# Side-chain replacements in a minibinder for an ankyrin repeat protein

The target, an ankyrin repeat domain-containing protein from Bacteroidota: MIQLYDYPVKILLALEMAISGKHEFARWLLDNNYPELAALANAIRGDKKAIEWLLDHGFQHFAAFDAASVDDDQALAWLKRYDFEFLVILAQASRGDQDSINWLNNRELKIFVRIAKQIKFFVDGQTFDYHKMPF

The starting binder, 93 residues long: MDDFDLDDDENDEYREFFDYLLLDIYDFLRRNGINPFDSFDELLEYIEDNGVPEFFSSLSPEDIEDIEDHFGPNTVEFFELLHRAILEEEDFQ

Folding the sequences together gives this model.
Amino acid sequence: MIQLYDYPVKILLALEMAISGKHEFARWLLDNNYPELAALANAIRGDKKAIEWLLDHGFQHFAAFDAASVDDDQALAWLKRYDFEFLVILAQASRGDQDSINWLNNRELKIFVRIAKQIKFFVDGQTFDYHKMPF
Amino acid sequence: MDDFDLDDDENDEYREFFDYLLLDIYDFLRRNGINPFDSFDELLEYIEDNGVPEFFSSLSPEDIEDIEDHFGPNTVEFFELLHRAILEEEDFQ
Repeated sequence: MIQLYDYPVKILLALEMAISGKHEFARWLLDNNYPELAALANAIRGDKKAIEWLLDHGFQHFAAFDAASVDDDQALAWLKRYDFEFLVILAQASRGDQDSINWLNNRELKIFVRIAKQIKFFVDGQTFDYHKMPF
Repeated sequence: MDDFDLDDDENDEYREFFDYLLLDIYDFLRRNGINPFDSFDELLEYIEDNGVPEFFSSLSPEDIEDIEDHFGPNTVEFFELLHRAILEEEDFQ
């Protein structure tokens, strides 16, 4: 089962850019035989069809990571149970957990610190104004 | 306080990744006897003046094929997209 740390830096940078909303990078990933990363970026950004695609194609750990990176503690527990330790750290960093961010920085995993920041930035933008929505 | 801020430092990091990845291309070409510039800094200046497509179009189709065999398909397009994204985040001083 492929892990996020198995991808080259170039591919992870494309993933980060796709998570930031730069759709041309999600398309590039799809066109370059990384549909699972295009799907992960879209899932993080709220596309429920992308979540279904991950589950249907054997990327359950990426679907669990997406849920865990927001607030789903059952998904986080699932990742721990099945020994996806890196995804646990990354999901916690995506929530702003300082120990996990430090863990990544201490190992000079700069691209993953950036991915975590992008996820947190997107998620914070969605949930911060929840109570102020006009409808 | 949120220590996890997405600001100007992040665009500098994109430049660092761009330079890092492009240096691999430059070093690959030099190891294969293709030496279009005297230094990596000269390549970076060329790209700032002319753009990424102009640099890659200066290489032979065989050299492009060798790059994409080594670094993966559509590597040229990736650099074009990344450079454009960096420029869009900068005010183009």

The site is mostly helical. On the target, L13, A14, M17, F25 and W28 offer nonpolar surface, bordered by K10, K22, E24 and N32. A second stretch includes K110, R114, K117 and F121. The binder approaches with helices 1 and 5 and nearby loops.

All structures and outcomes here are computed, and none has been checked by experiment. Each candidate is made from, and compared with, the best design so far, called the incumbent. Replacements are always in the binder.

## L21Y

If L21Y is introduced, what happens to binding? Predicted binding falls sharply. L21, in helix 1, rests against target K10, and with tyrosine there the complex cannot be modelled reliably. The larger ring may not fit beside the lysine.

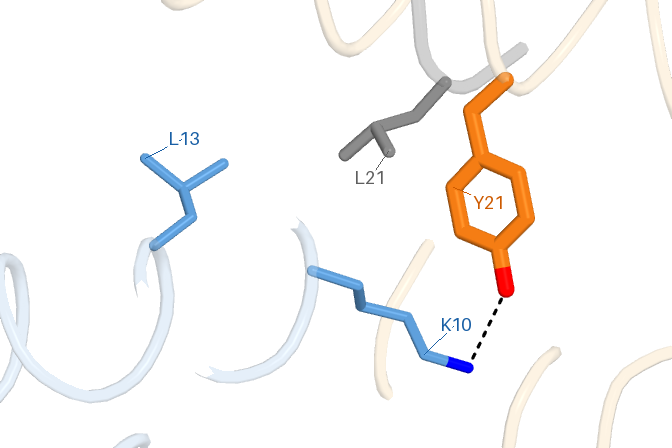
L21Y near target K10 and L13, with the old side chain gray, the new one orange and target residues blue. These views use one predicted model apiece and draw its polar contacts as dashes; the description keeps to bonds found in a majority of the models.

## N74W

Is the effect of N74W on affinity positive, negative, or null? Strongly negative, by prediction. Loop residue N74 hydrogen-bonds to target N32 and makes a backbone hydrogen bond with target W28. The candidate has no dependable binding arrangement, perhaps because tryptophan is a poor substitute for a small amide.

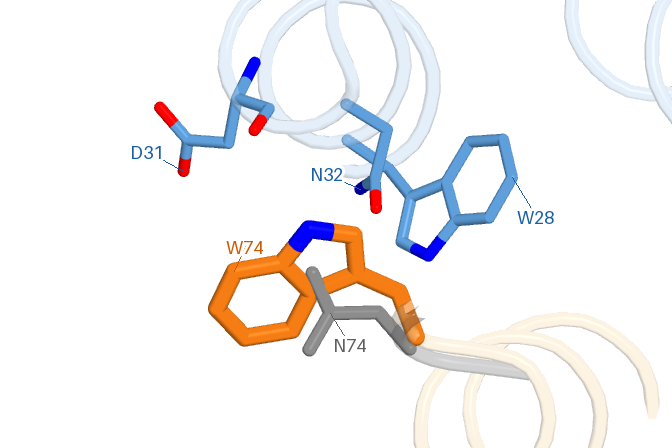
N74W laid onto the earlier design's pose, with target W28, D31 and N32.

## N74F + L82M

What does N74F + L82M do to binding? It greatly weakens modelled binding. F74 keeps the backbone bond and touches target W28, D31 and N32, but cannot hydrogen-bond to N32. In helix 5, position 82 shifts from target L13 to F25. Either replacement could be responsible.

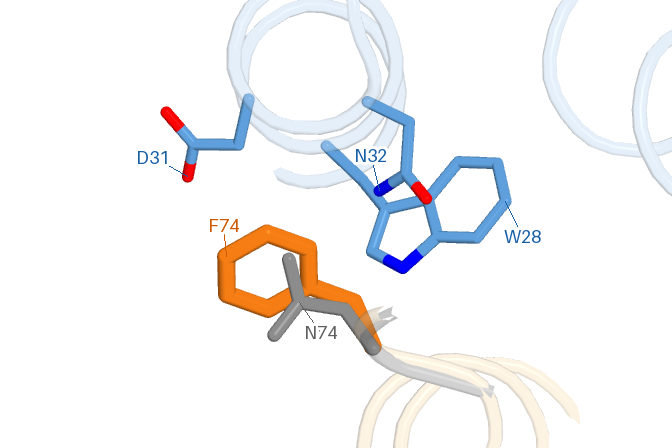
N74F beside target W28, D31 and N32.

## F78I

Is F78I a help, a hindrance, or neither? A major hindrance to predicted binding. F78, in helix 5, nestles among target K10, A14, F25 and W28. Isoleucine leaves the binder's placement uncertain, suggesting that this hollow needs a broad ring as well as nonpolar character.

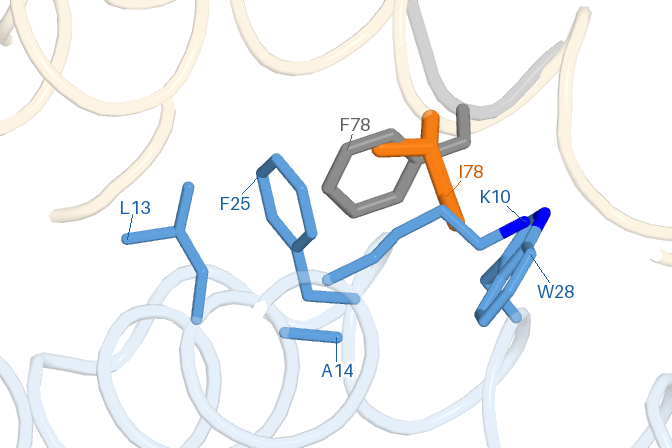
F78I laid onto the earlier design's pose, among target K10, L13, A14, F25 and W28.

## D2E + F78Y

Is D2E + F78Y worth pursuing? No, it is expected to bind far worse. D2, in the opening loop, forms a salt bridge with target K120. Glutamate keeps that charge, while tyrosine brings a hydroxyl into the largely nonpolar surroundings of F78. The hydroxyl is a plausible culprit, but no reliable complex emerges and neither replacement is tested alone.

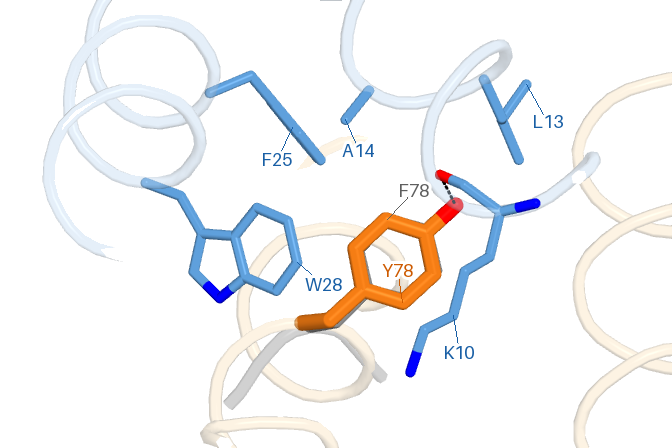
F78Y among target K10, L13, A14, F25 and W28.

## N74Y

What happens to binding with N74Y? Computed binding decreases. Tyrosine keeps the backbone bond and lies against target W28, D31 and N32, but the hydrogen bond to N32 disappears. Binder E77 also ends up near the like-charged target D31. Every aromatic candidate at 74 loses ground, which suggests that the amide matters more than added surface.

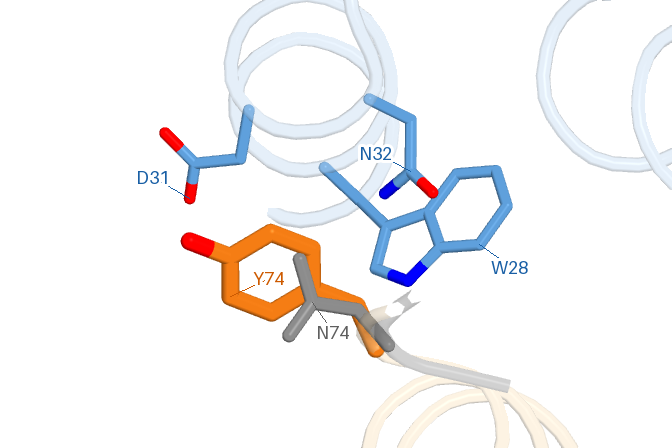
N74Y beside target W28, D31 and N32.

## Y14T + L81M

Is the effect of Y14T + L81M positive, negative, or null? Positive for predicted affinity, and this candidate becomes the incumbent. Y14, in helix 1, touches target L13 and M17 and hydrogen-bonds to E16, R114 and Q118. The smaller threonine keeps only the M17 contact and the R114 bond. In helix 5, M81 meets target E24, F25 and W28, as leucine does. Flexible methionine may fit better, but the contacts do not explain the gain, and neither replacement can take sole credit.

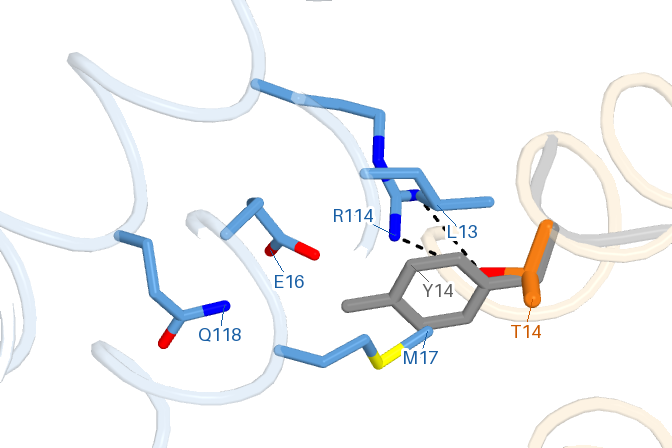
Y14T with target L13, E16, M17, R114 and Q118.

## F4Q

What does F4Q do to binding? Nothing notable: modelled binding holds steady, and the incumbent stays. F4, in the opening loop, leans on target I101 and K117, whereas glutamine finds no lasting partner. The ring's contacts seem dispensable here.

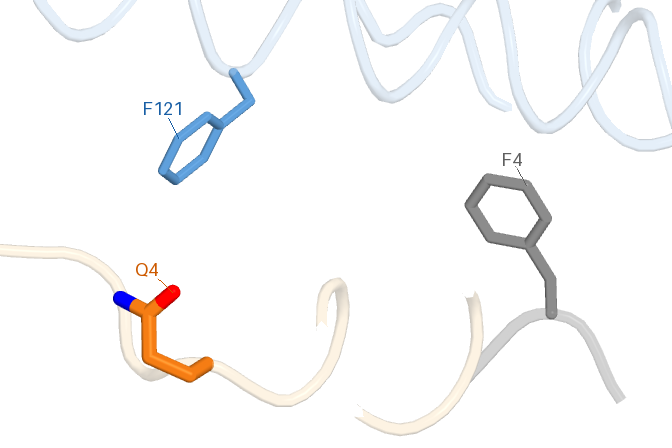
F4Q near target F121, with the old binder laid onto the new pose.

## D8N

Does D8N help, hinder, or do neither? Neither, by prediction, so it is not kept. This helix 1 position has no persistent contact with the target as either acid or amide, which probably explains why its charge matters little.

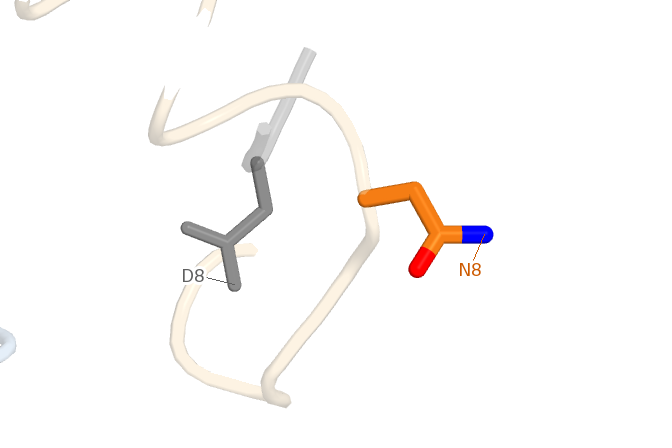
D8N with the old binder laid onto the new pose and no target residue close enough to draw.

## L21P

Is L21P worth pursuing? No, predicted binding is far worse. L21 lies against target K10, and the proline candidate cannot be placed with confidence. Proline lacks a backbone NH and may distort helix 1. Taken with L21Y, this suggests a need for a medium-sized, helix-friendly side chain.

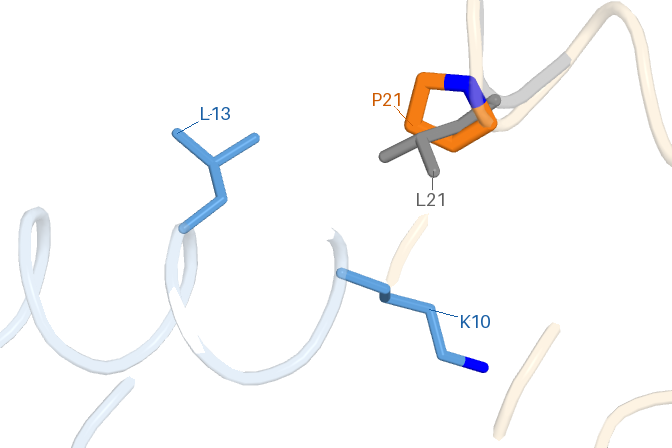
L21P laid onto the earlier design's pose, near target K10 and L13.

## F78E + L82F

Suppose F78E + L82F is introduced: what happens to binding? Expected binding drops steeply, and no trustworthy complex is found. Glutamate puts a charge where F78 meets target A14, F25 and W28. Phenylalanine adds bulk where L82 meets target L13 and F25. Burying a charge is probably costly, though the two effects cannot be separated.

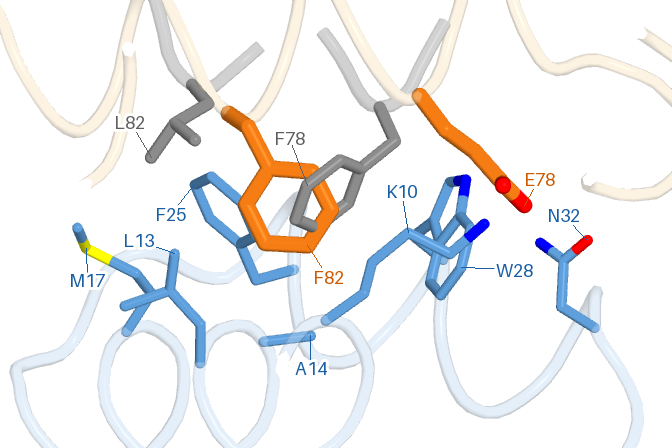
F78E + L82F laid onto the earlier design's pose, with target K10, L13, A14, M17, F25, W28 and N32.

## F17D

Is the effect of F17D on affinity positive, negative, or null? Positive in the prediction, making this the new incumbent. F17, in helix 1, touches target V9, L13, K110, I111 and R114. Aspartate gives up most of that surface, but keeps L13 and forms a salt bridge with R114. Binder E13 also settles against target K110 and R114, and binder E10 against K117. Charge pairing appears to suit this basic patch better than a large ring.

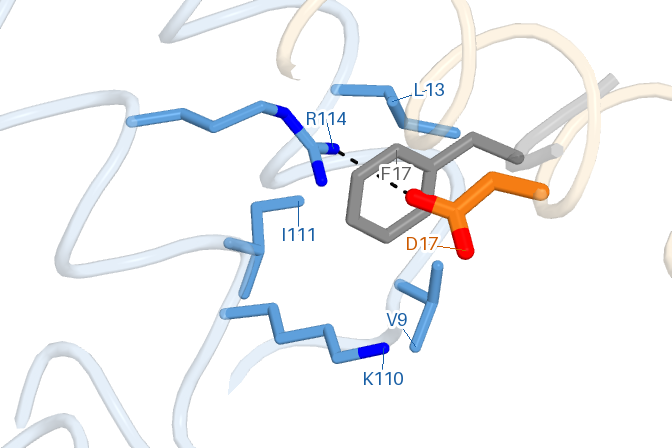
F17D with target V9, L13, K110, I111 and R114.

## D17I

What does D17I do to binding? It weakens computed binding, so D17 stays. Isoleucine still touches target L13 but cannot form the salt bridge with R114. Binder E13 loses its packing against target K110 and R114, and binder F71 its backbone bond with target K10. This supports the inference that the acid is valuable at 17.

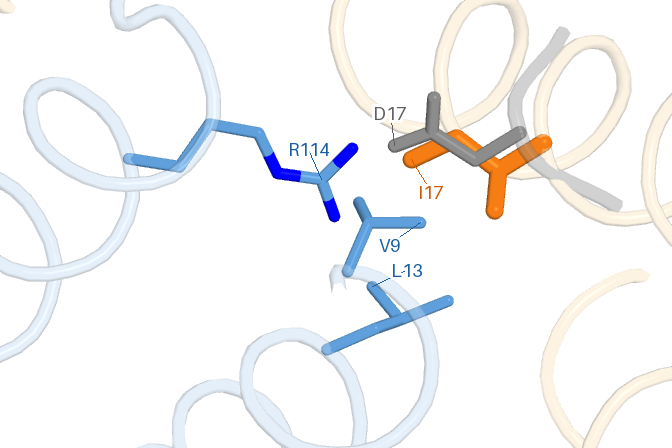
D17I with target V9, L13 and R114.

## E13R + M81A

What is the verdict on E13R + M81A: help, hindrance, or neither? A severe hindrance to predicted binding, with no credible complex. E13, in helix 1, pairs with target R114 beside K110, where arginine would likely be repelled. Alanine removes most of the side chain that covers target E24, F25 and W28. Either could account for the loss.

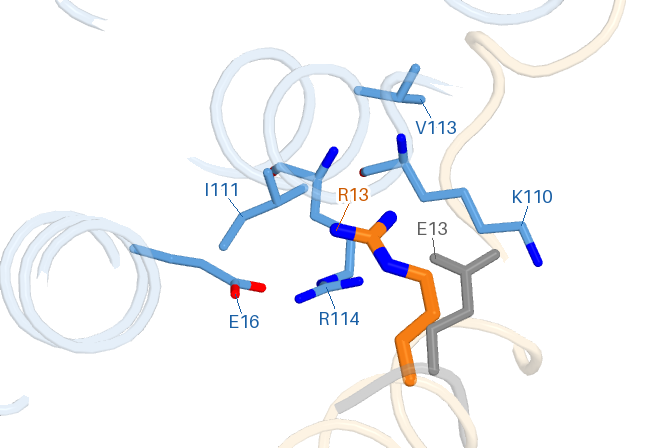
E13R laid onto the earlier design's pose, with target E16, K110, I111, V113 and R114.

## L82A + A85V

Is L82A + A85V worth pursuing? No, it binds far worse in the model. In helix 5, position 82 keeps target F25 but loses M17, while position 85 extends from target K22 to E24 and F25. Binder F4 also leaves target I101, A116 and K117. The redistributed bulk may shift the binder's seating, but neither replacement is isolated.

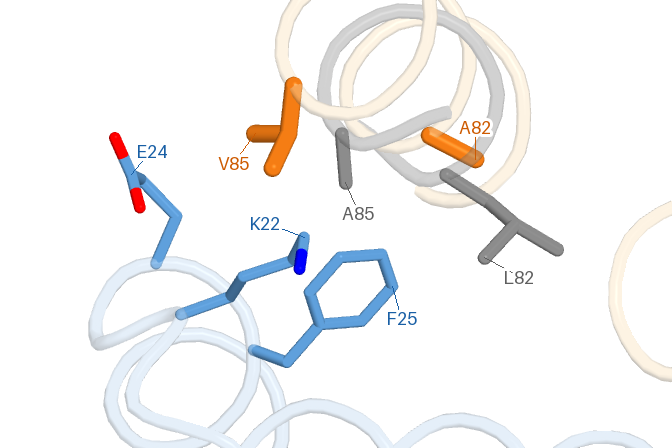
L82A + A85V with target K22, E24 and F25, the old binder laid onto the new pose.

## E10Y + D17I

What happens to binding under E10Y + D17I? Predicted binding stays about the same, and the incumbent remains. In helix 1, E10 gives up its salt bridge with target K117, and D17 its bridge with R114. Y10 instead hydrogen-bonds to target E16 and Q118, while I17 touches L13 and R114. Since D17I alone loses ground, tyrosine appears to compensate.

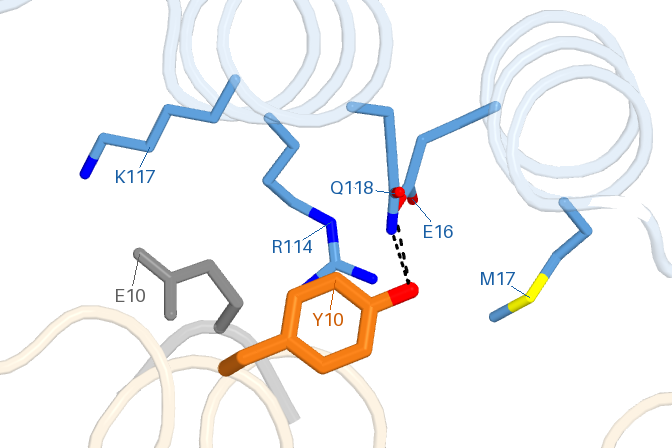
E10Y with target E16, M17, R114, K117 and Q118.

## D24E + P73S

Is the effect of D24E + P73S positive, negative, or null? Strongly negative for computed affinity. Position 24, in helix 1, has no lasting target contact either way. Loop position 73 only grazes target W28 and N32, before and after. Binder N74 loses its packing against W28, so proline may help shape the loop, but the contacts do not explain so large a drop.

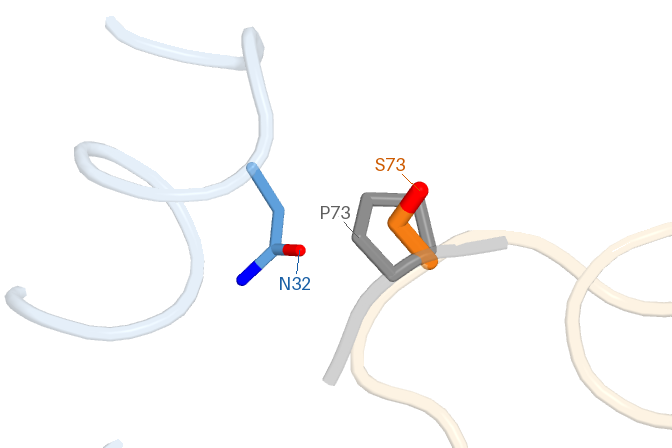
P73S near target N32.

## What this target wants from a binder

The best design carries Y14T + F17D + L81M and is predicted to bind far better than the start: MDDFDLDDDENDETREDFDYLLLDIYDFLRRNGINPFDSFDELLEYIEDNGVPEFFSSLSPEDIEDIEDHFGPNTVEFFEMLHRAILEEEDFQ

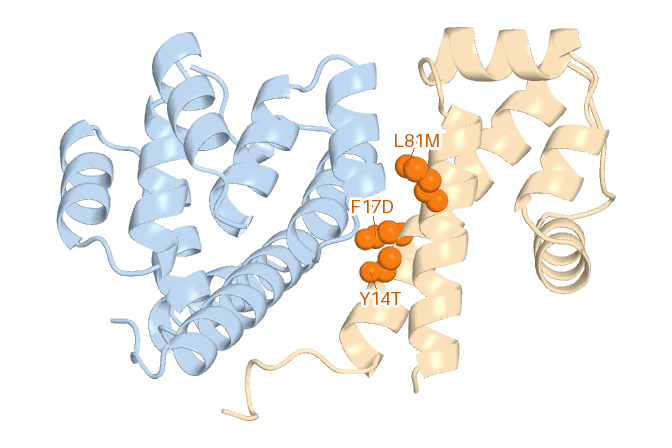
The final complex, with the target pale blue, the binder pale orange and side chains that differ from the start as orange spheres.

The predictions favor a snug nonpolar face on binder helix 5, centered on F78 against target F25 and W28. M81 and L82 flank it, with a small A85 beyond, though these positions are only varied in pairs. They also favor leucine at binder 21 against target K10, and asparagine at 74 to hydrogen-bond with target N32.

Along helix 1, they favor acids facing the target's basic patch: most clearly D17, and probably E13, both paired with R114. Binder position 10 appears to accept glutamate or, alongside I17, tyrosine. Threonine suffices at 14 alongside M81, and positions 4 and 8 tolerate the replacements tried.

The predictions argue against aromatics at binder 74, tyrosine or proline at 21, and giving up F78. More tentatively, they discourage a positive charge at 13 or losing P73. More contact is not itself favored, since at 17 a small, well-paired acid outperforms a ring that touches more of the target.